Fitting a nanobody to a bacterial imine deaminase

How does a binder grip a surface where oily side chains lie among charged ones? Covering the oily parts releases water, which is favorable, but any polar group buried along the way needs a new partner. That is the problem at our site on a bacterial reactive intermediate/imine deaminase. Every structure and binding effect here comes from computer prediction, not measurement.

Here is the target: MRTLVLAAMLAGLPAQAALADDRDASEKAESEIVFHTTEAAKKAGFPFSKAVEADGWIFLSGELGIKEGSGLVPGGIAPETRQTMLNIRQTLADQGLGMDRIVKCTAFLADMAEWPAFNTVYKEFFKDNYPARSALGASGLALNARVEIECIARR

And here is the starting nanobody: QVQLQESGGGLVQAGSSLRLACAATGSSISNYEMGWYRQAPGKQRGMVAIIVFLIFKVYADSVKGRFTISRDNAKNTVYLQMNSLKPEDTATYYCHAEPTIKSRRSSDDYDYWGQGTQVTVSS

Folding the sequences together gives this model.
């Protein structure tokens, strides 16, 4: 069942209120926040969602170069960047979106000296336009990873 | 929607190993958080092992170090390797699937359960 939150929120003029209520309910339904997570994840104590969608904006949790069955992929910054970008691509694809819908990414590097090698792989995942980006050094990343990337996409 | 079929249960002696398999049809397991749960007679169904966000493996304390969950996307199958089995592991084991990416349509948000496979560990 698709839940529309019908709230008597923005009261207005009587005739405008009926249209505002219908348009307000439609706008409120479109502005509802969708948390992409599971009850199993919550019960296991994971304090984050895989992604969150609000008003057509999709906020992805940071991704690492982790592959099922092997954990962090071996080989350092280049294979980790590739796997990280593949994981981001898959999360968007599960929502019917391509990498061209990404508008912003933030890249956390364990060592800024690896920035050129990171860029070489990162740029392969975009065709016509690059998202806005911040890239910065971190004192450490989970699993001793070389890179973590979080992105924001627009539906 | 996904259909789940468990196999690999049986009667074994304490200290033995078993490998359970959960074959999925109708949809890819990559769309779901997959897990194994168990229910002993007179007890509530409890989590044994789950894969969160397709990569993070979580185990109940009672099985940690002895059981390993894994998945094979090409075979659309999830496994539970159970080593050093104890009589306390005797239960019906269920495969479970829960979608991670929530649809704006509620029909895609249902949990799915297999029929269960019996594991009996004799002392």
């Amino acid at each position: 069942m698709r839940t529309l939150v019908l709230a008597a929120m923005l009261a207005g003029l009587p005739a405008q209120a009926a249209l505002a209520d219908d348009r307000d309910a439609s706008e409120k339904a479109e502005s509802e926040i969708v948390f992409h997570t599971t009850e199993a994840a919550k019960k296991a104590g994971f304090p984050f969602s895989k992604a969150v969608e609000a008003d057509g904006w999709i906020f992805l949790s940071g991704e690492l170069g982790i592959k099922e069955g092997s954990g962090l992929v071996p080989g350092g910054i280049a294979p980790e960047t590739r796997q990280t970008m593949l994981n981001i691509r898959q999360t968007l694809a599960d929502q019917g979106l391509g990498m061209d819908r990404i508008v912003k990414c933030t890249a956390f590097l364990a060592d800024m000296a690896e920035w050129p090698a990171f860029n070489t792989v990162y740029k392969e995942f975009f065709k016509d336009n690059y998202p806005a980006r911040s890239a910065l050094g971190a004192s450490g990343l989970a699993l001793n990873a070389r890179v973590e990337i979080e992105c924001i996409a627009r539906r | 929607q996904v259909q789940l079929q468990e196999s690999g249960g049986g009667l074994v002696q304490a200290g033995s190993s078993l490998r359970l398999a959960c074959a999925a049809t109708g949809s890819s397991i990559s769309n779901y958080e997959m897990g194994w749960y168990r229910q002993a007679p007179g007890k509530q169904r409890g989590m044994v092992a789950i894969i969160v966000f397709l990569i993070f493996k979580v185990y109940a304390d009672s099985v940690k170090g002895r059981f390993t969950i894994s998945r094979d996307n090409a075979k659309n199958t999830v496994y539970l390797q159970m080593n050093s089995l104890k009589p306390e592991d005797t239960a019906t084991y269920y495969c479970h699937a829960e979608p991670t990416i929530k649809s704006r349509r509620s029909s895609d948000d249902y949990d799915y359960w297999g029929q269960g496979t019996q594991v009996t560990v004799s002392s």

Numbering runs sequentially along each chain, not by an antibody scheme. Substituted residues always belong to the binder, and the residues they touch belong to the target. We compare each variant with the reference, the best design so far.

We begin with Glu33 to Asp in CDR1, the first binding loop, where the glutamate hydrogen-bonds to Thr38. Were the binder to take on this substitution, predicted binding would improve, so it becomes the reference. Aspartate keeps the bond, and binder Asn73 now meets target Glu68. Perhaps the shorter side chain gives up less freedom to make the same bond.

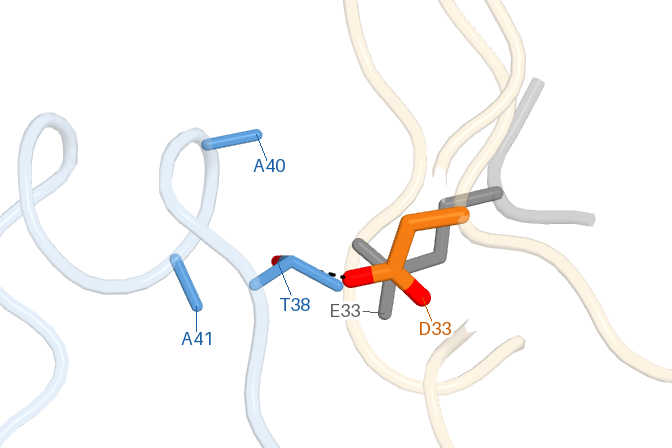
Glu33 to Asp, with the old side chain gray, the new one orange, and target Thr38, Ala40 and Ala41 blue. In every panel, a dashed line is a polar contact in that particular model; the text counts only contacts that most of the models share.

Now take Asn31 to Lys, Leu54 to Arg, Glu98 to Gln and Thr100 to Ser. The first two only graze the target, while Glu98 hydrogen-bonds to the backbone of Glu39 and Ala40, and Thr100 rests against Lys50. This variant is predicted to bind far more loosely. No reliable pose emerges, so contacts cannot tell us why.

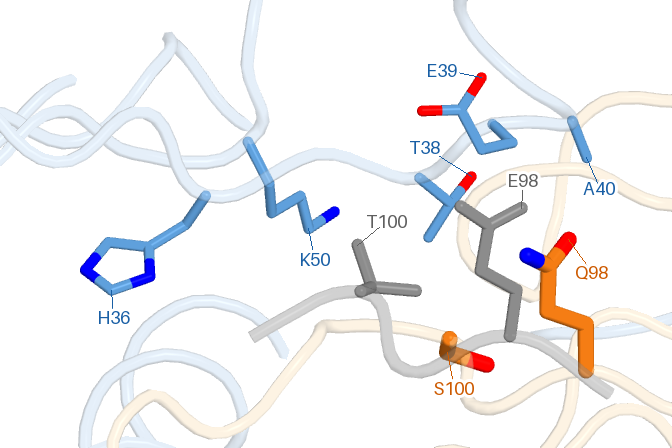
Glu98 to Gln and Thr100 to Ser, with target Thr38, Glu39, Ala40 and Lys50.

Next come Asn31 to Phe, Ile50 to Val, Phe56 to Leu and Glu98 to Asp. Ile50 touches Ala40, beside Glu98's backbone bonds, and Phe56 lies against Phe46 and Phe48. As modelled, this is a far worse binder than the reference, and its placement is uncertain. Shortening several contact residues together may leave their partners out of reach.

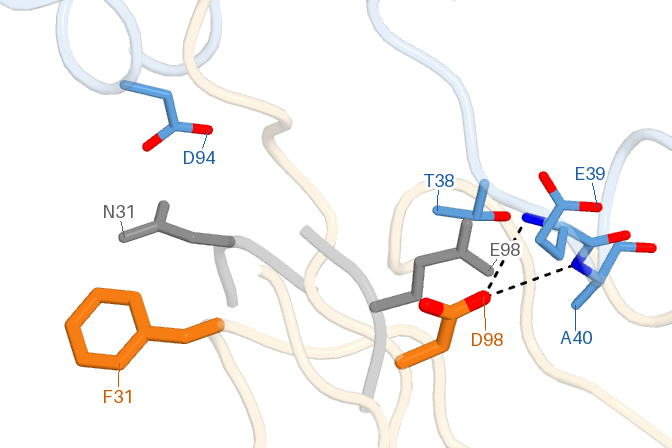
Glu98 to Asp and Asn31 to Phe, with target Thr38, Glu39, Ala40 and Asp94.

Consider Ile101 to Phe in CDR3, where isoleucine touches His36, Asp94 and Gln95. Were the binder to adopt it, we would expect about the same binding, so the reference stands. The ring reaches Lys50, Ala51 and Thr91, but binder Thr100 loses its backbone bond to target Thr37. Gains and losses plausibly cancel.

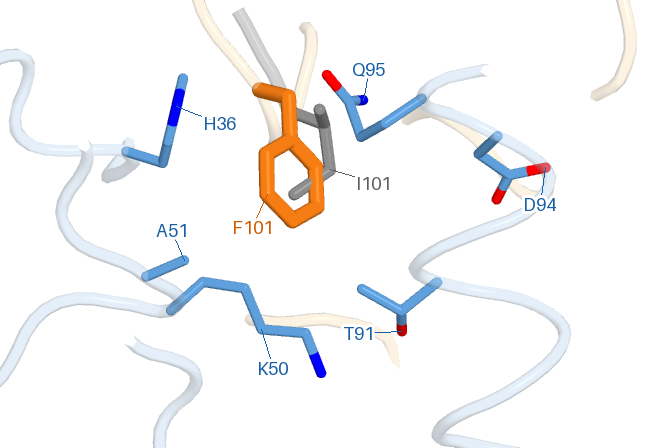
Ile101 to Phe, with target His36, Lys50, Ala51, Thr91 and Gln95.

What about Leu54 to Arg alone? This CDR2 leucine just brushes Glu68 and Gly69. Predicted binding is far looser. Arginine forms a salt bridge with Asp94, yet binder Phe56 leaves target Phe48, and Thr100 again loses its backbone bond. Accommodating the long, charged side chain may cost more than the bridge repays.

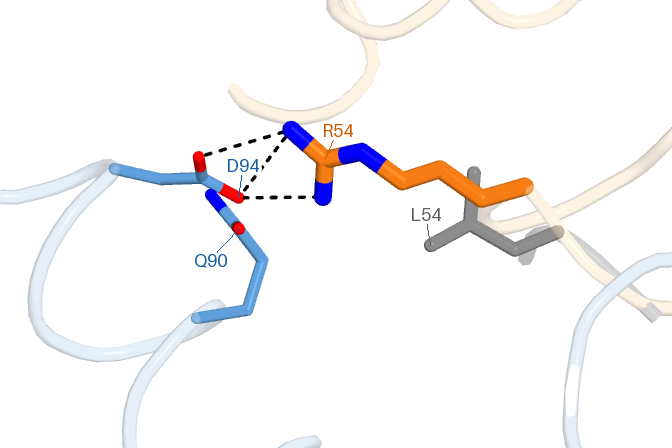
Leu54 to Arg, with target Gln90 and Asp94.

Nearby, Val52 to Pro replaces a residue resting on Ala41 and Phe46. The variant is computed to be a worse binder than the reference. Proline keeps both contacts, but binder Lys102 loses a hydrogen bond to target Thr37. Proline's constrained backbone might shift how the binder sits.

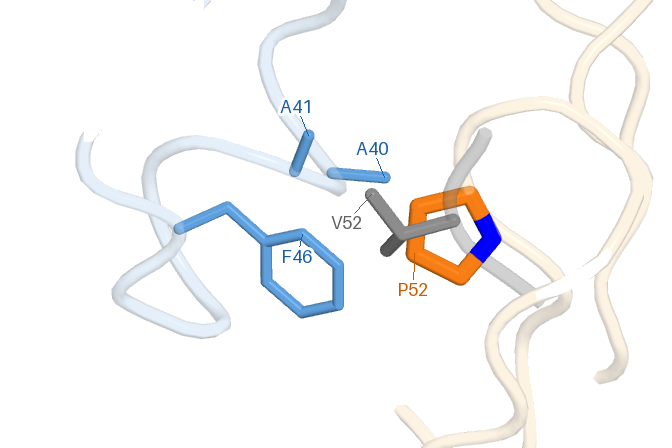
Val52 to Pro, with target Ala40, Ala41 and Phe46.

We turn to Ile55 to Val, Pro99 to Tyr, Arg104 to Leu and Arg105 to Phe. Ile55 touches Ile66, Arg104 bonds to Glu53 and the backbone of Ala29, and the others make little contact. Were the binder to take these on, the predicted result would be a large loss of binding. Leucine can make neither of Arg104's polar interactions, which may contribute.

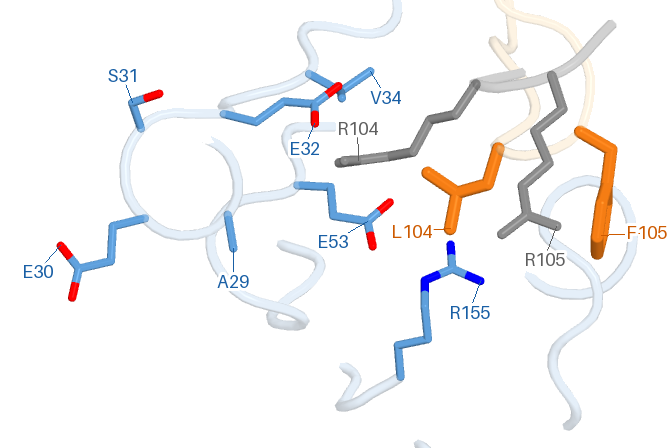
Arg104 to Leu and Arg105 to Phe, with target Ala29, Val34 and Glu53.

Another variant combines Ile55 to Trp, Lys57 to Arg and Thr100 to Ile. The old residues meet Ile66, Gly69 (faintly) and Lys50, respectively. This one is predicted to bind more tightly and becomes the reference. Trp55 spans Ile66 and Leu143, Arg57 hydrogen-bonds to the Gly69 backbone, and Ile100 preserves threonine's contacts. Extra nonpolar burial could help, though no substitution is isolated.

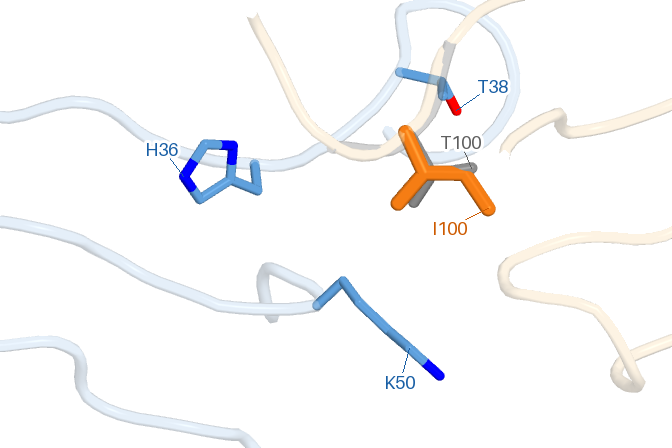
Thr100 to Ile, with target His36, Thr38 and Lys50.

Now we try Asn31 to Ala, Phe53 to Trp, Val58 to Leu and Ile101 to Phe. Asn31 and Ile101 both touch Asp94, Phe53 nestles among Thr37, Ala41 and Phe48 through Lys50, and Val58 meets Ala44 and Phe46. The modelled variant is a better binder, and all four carry forward. Trp53 adds Phe46, Leu58 reaches Lys43, Phe101 gains Ala51 and Thr91, and binder Ser30 hydrogen-bonds to target Gln90 and Asp94. Fuller packing is a likely reason, although Phe101 alone made little difference earlier.

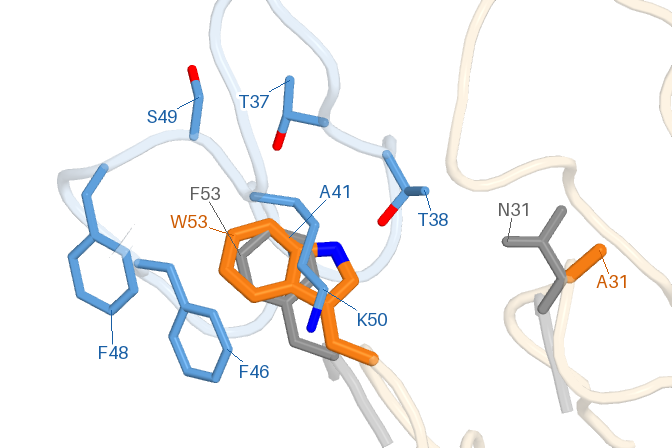
Phe53 to Trp and Asn31 to Ala, with target Thr37, Ala41, Phe46, Phe48 and Lys50.

Phe56 to Ile exchanges a ring that now touches Ala44 and Phe46. Were the binder to make this exchange, predicted binding would hardly change, so phenylalanine stays. Isoleucine retains only Phe46, suggesting that the ring is dispensable here.

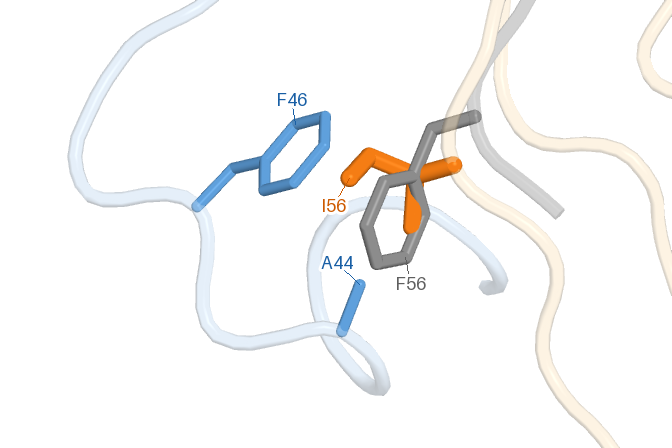
Phe56 to Ile, with target Ala44 and Phe46.

Take Ala31 to Thr, Asp33 to Asn and Leu58 to Pro. Ala31 touches Asp94, Asp33 bonds to Thr38, and Leu58 covers Lys43 and Ala44. This combination is expected to bind far more loosely, and it yields no dependable pose. Losing the charge or distorting the backbone with proline could be responsible.

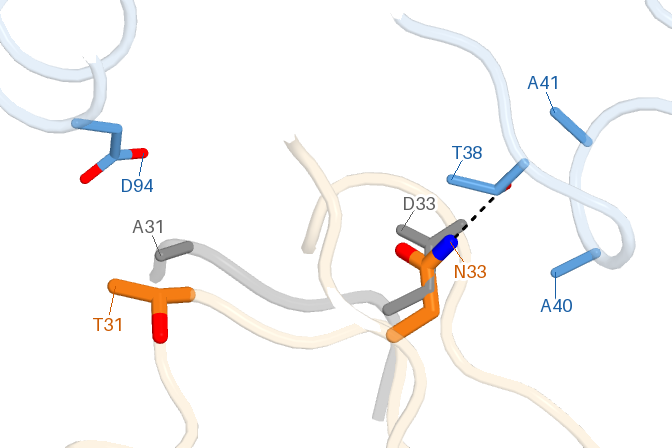
Asp33 to Asn and Ala31 to Thr, with target Thr38, Ala40 and Asp94.

Then we have Asp33 to Thr, Trp53 to Ala, Glu98 to Thr and Phe101 to Tyr. Both acids engage the stretch around Thr38, while the rings lie against Phe48 and His36, respectively. The prediction is a far worse binder than the reference, with no trustworthy placement. Removing a large ring and both acids probably strips away too much.

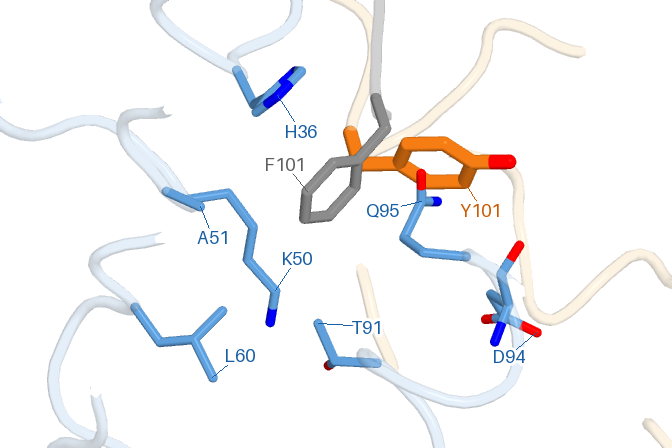
Phe101 to Tyr, laid onto the earlier design's pose, with target His36, Ala51, Thr91 and Gln95.

Consider Val52 to Ala, Trp55 to Leu, Pro99 to Ser and Phe101 to Gly. Val52 and Trp55 share Phe46, Pro99 skims Thr38, and Phe101 sits by His36 and Thr91. Were the binder to accept these, predicted binding would fall sharply. The pose is unresolved, but every side chain shrinks, so lost packing is a reasonable guess.

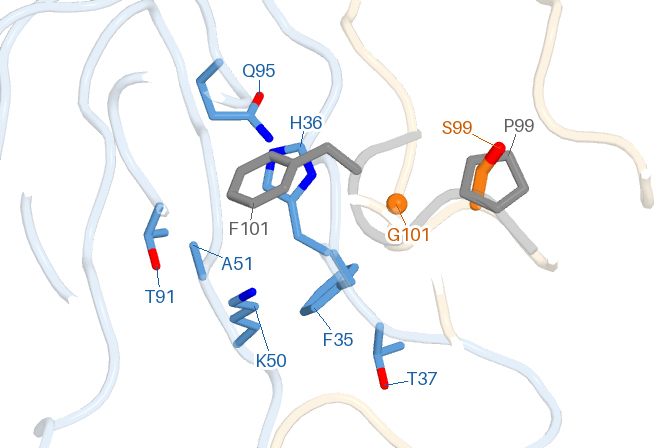
Phe101 to Gly and Pro99 to Ser, with target His36, Thr37, Ala51 and Thr91.

Next are Phe56 to Met, Arg57 to Gly, Phe101 to His and Arg105 to Ser. The rings contact the patches around Phe46 and His36, while the arginines hardly engage. This variant is computed to bind far more loosely. Met56 loses Ala44, and His101 loses Ala51 and Thr91. Isoleucine at either position lacked those contacts without penalty, so histidine's polarity or glycine's flexibility may matter more.

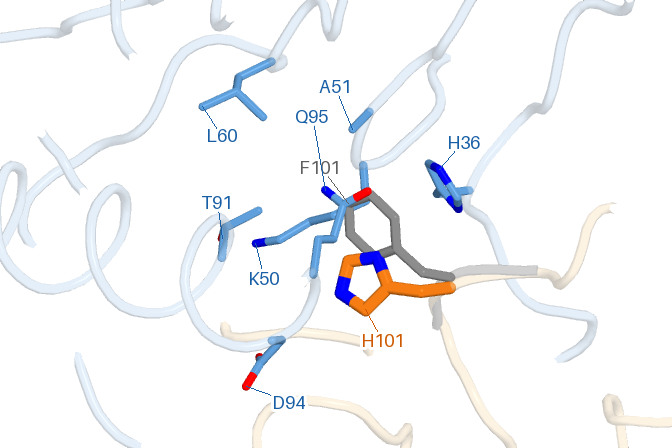
Phe101 to His, with target His36, Ala51, Thr91 and Gln95.

Now take Ser30 to Thr, Leu54 to Asn and Arg57 to Val. Ser30 bonds to Gln90 and Asp94, while the others graze Glu68 and Gly69. Against this target, the variant is predicted to be a better binder, and it becomes the reference. Thr30 keeps both bonds, Asn54 and Val57 make little contact, and binder Ile51, Leu58 and Phe101 gain target Glu68, Ala40 and Ile58, respectively. Other contacts disappear, so the cause is unclear.

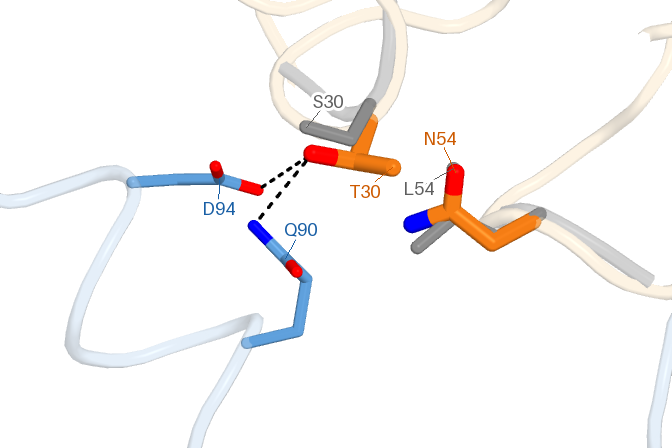
Ser30 to Thr and Leu54 to Asn, with target Gln90 and Asp94.

We turn to Thr30 to Ala, Glu98 to Ala and Arg104 to Lys. Thr30 bonds to Gln90 and Asp94, Glu98 bonds to the Glu39 backbone, and Arg104 now leans on Val34. Were the binder to take these on, predicted binding would weaken. The alanines lose those hydrogen bonds, a likely cause, and Lys104 merely brushes Glu32.

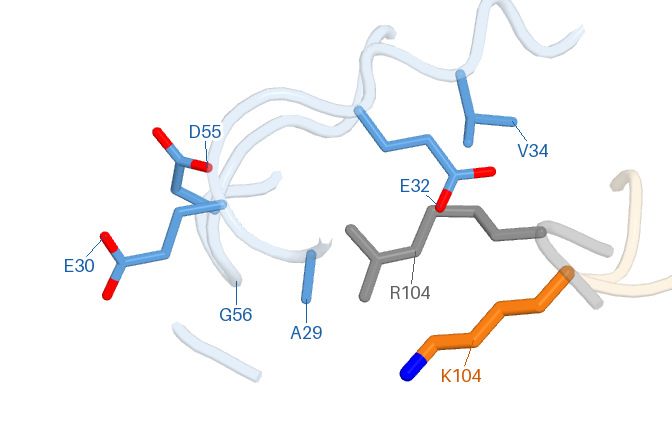
Arg104 to Lys, with target Ala29, Glu32 and Val34.

The best design overall therefore carries Thr30, Ala31, Asp33, Trp53, Asn54, Trp55, Val57, Leu58, Ile100 and Phe101. Its interface is confidently modelled, and its predicted binding is far better than that of the start.

Here is its sequence: QVQLQESGGGLVQAGSSLRLACAATGSSITAYDMGWYRQAPGKQRGMVAIIVWNWFVLYADSVKGRFTISRDNAKNTVYLQMNSLKPEDTATYYCHAEPIFKSRRSSDDYDYWGQGTQVTVSS

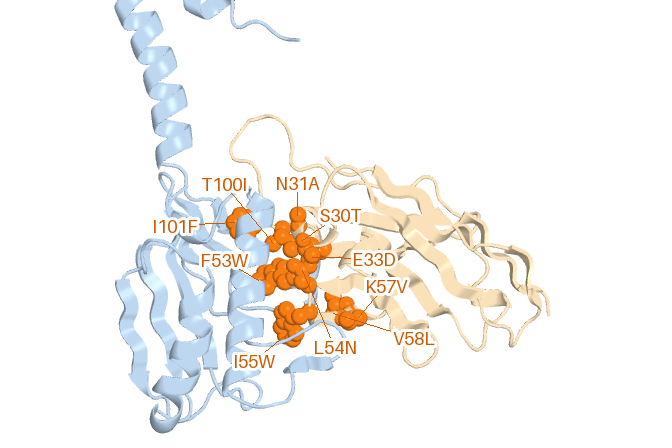
The final complex, with the target pale blue, the binder pale orange, and side chains that differ from the start as orange spheres.

So what does this target want? The predictions favor large nonpolar side chains at the center: binder Trp53 and Trp55 around target Phe46, Leu58 against target Ala40 and Ala44, and phenylalanine or isoleucine at binder positions 56 and 101. Around these, they favor hydrogen bonds from binder Thr30 to target Gln90 and Asp94, from Asp33 to target Thr38, and from Glu98 to the target backbone at Glu39.

On the binder, they disfavor proline at 52, arginine at 54, and combinations that shrink the central side chains, replace Glu98 or Arg104, or put a polar ring at 101. Much of this rests on grouped substitutions, so the overall pattern deserves more trust than any one residue's share in it.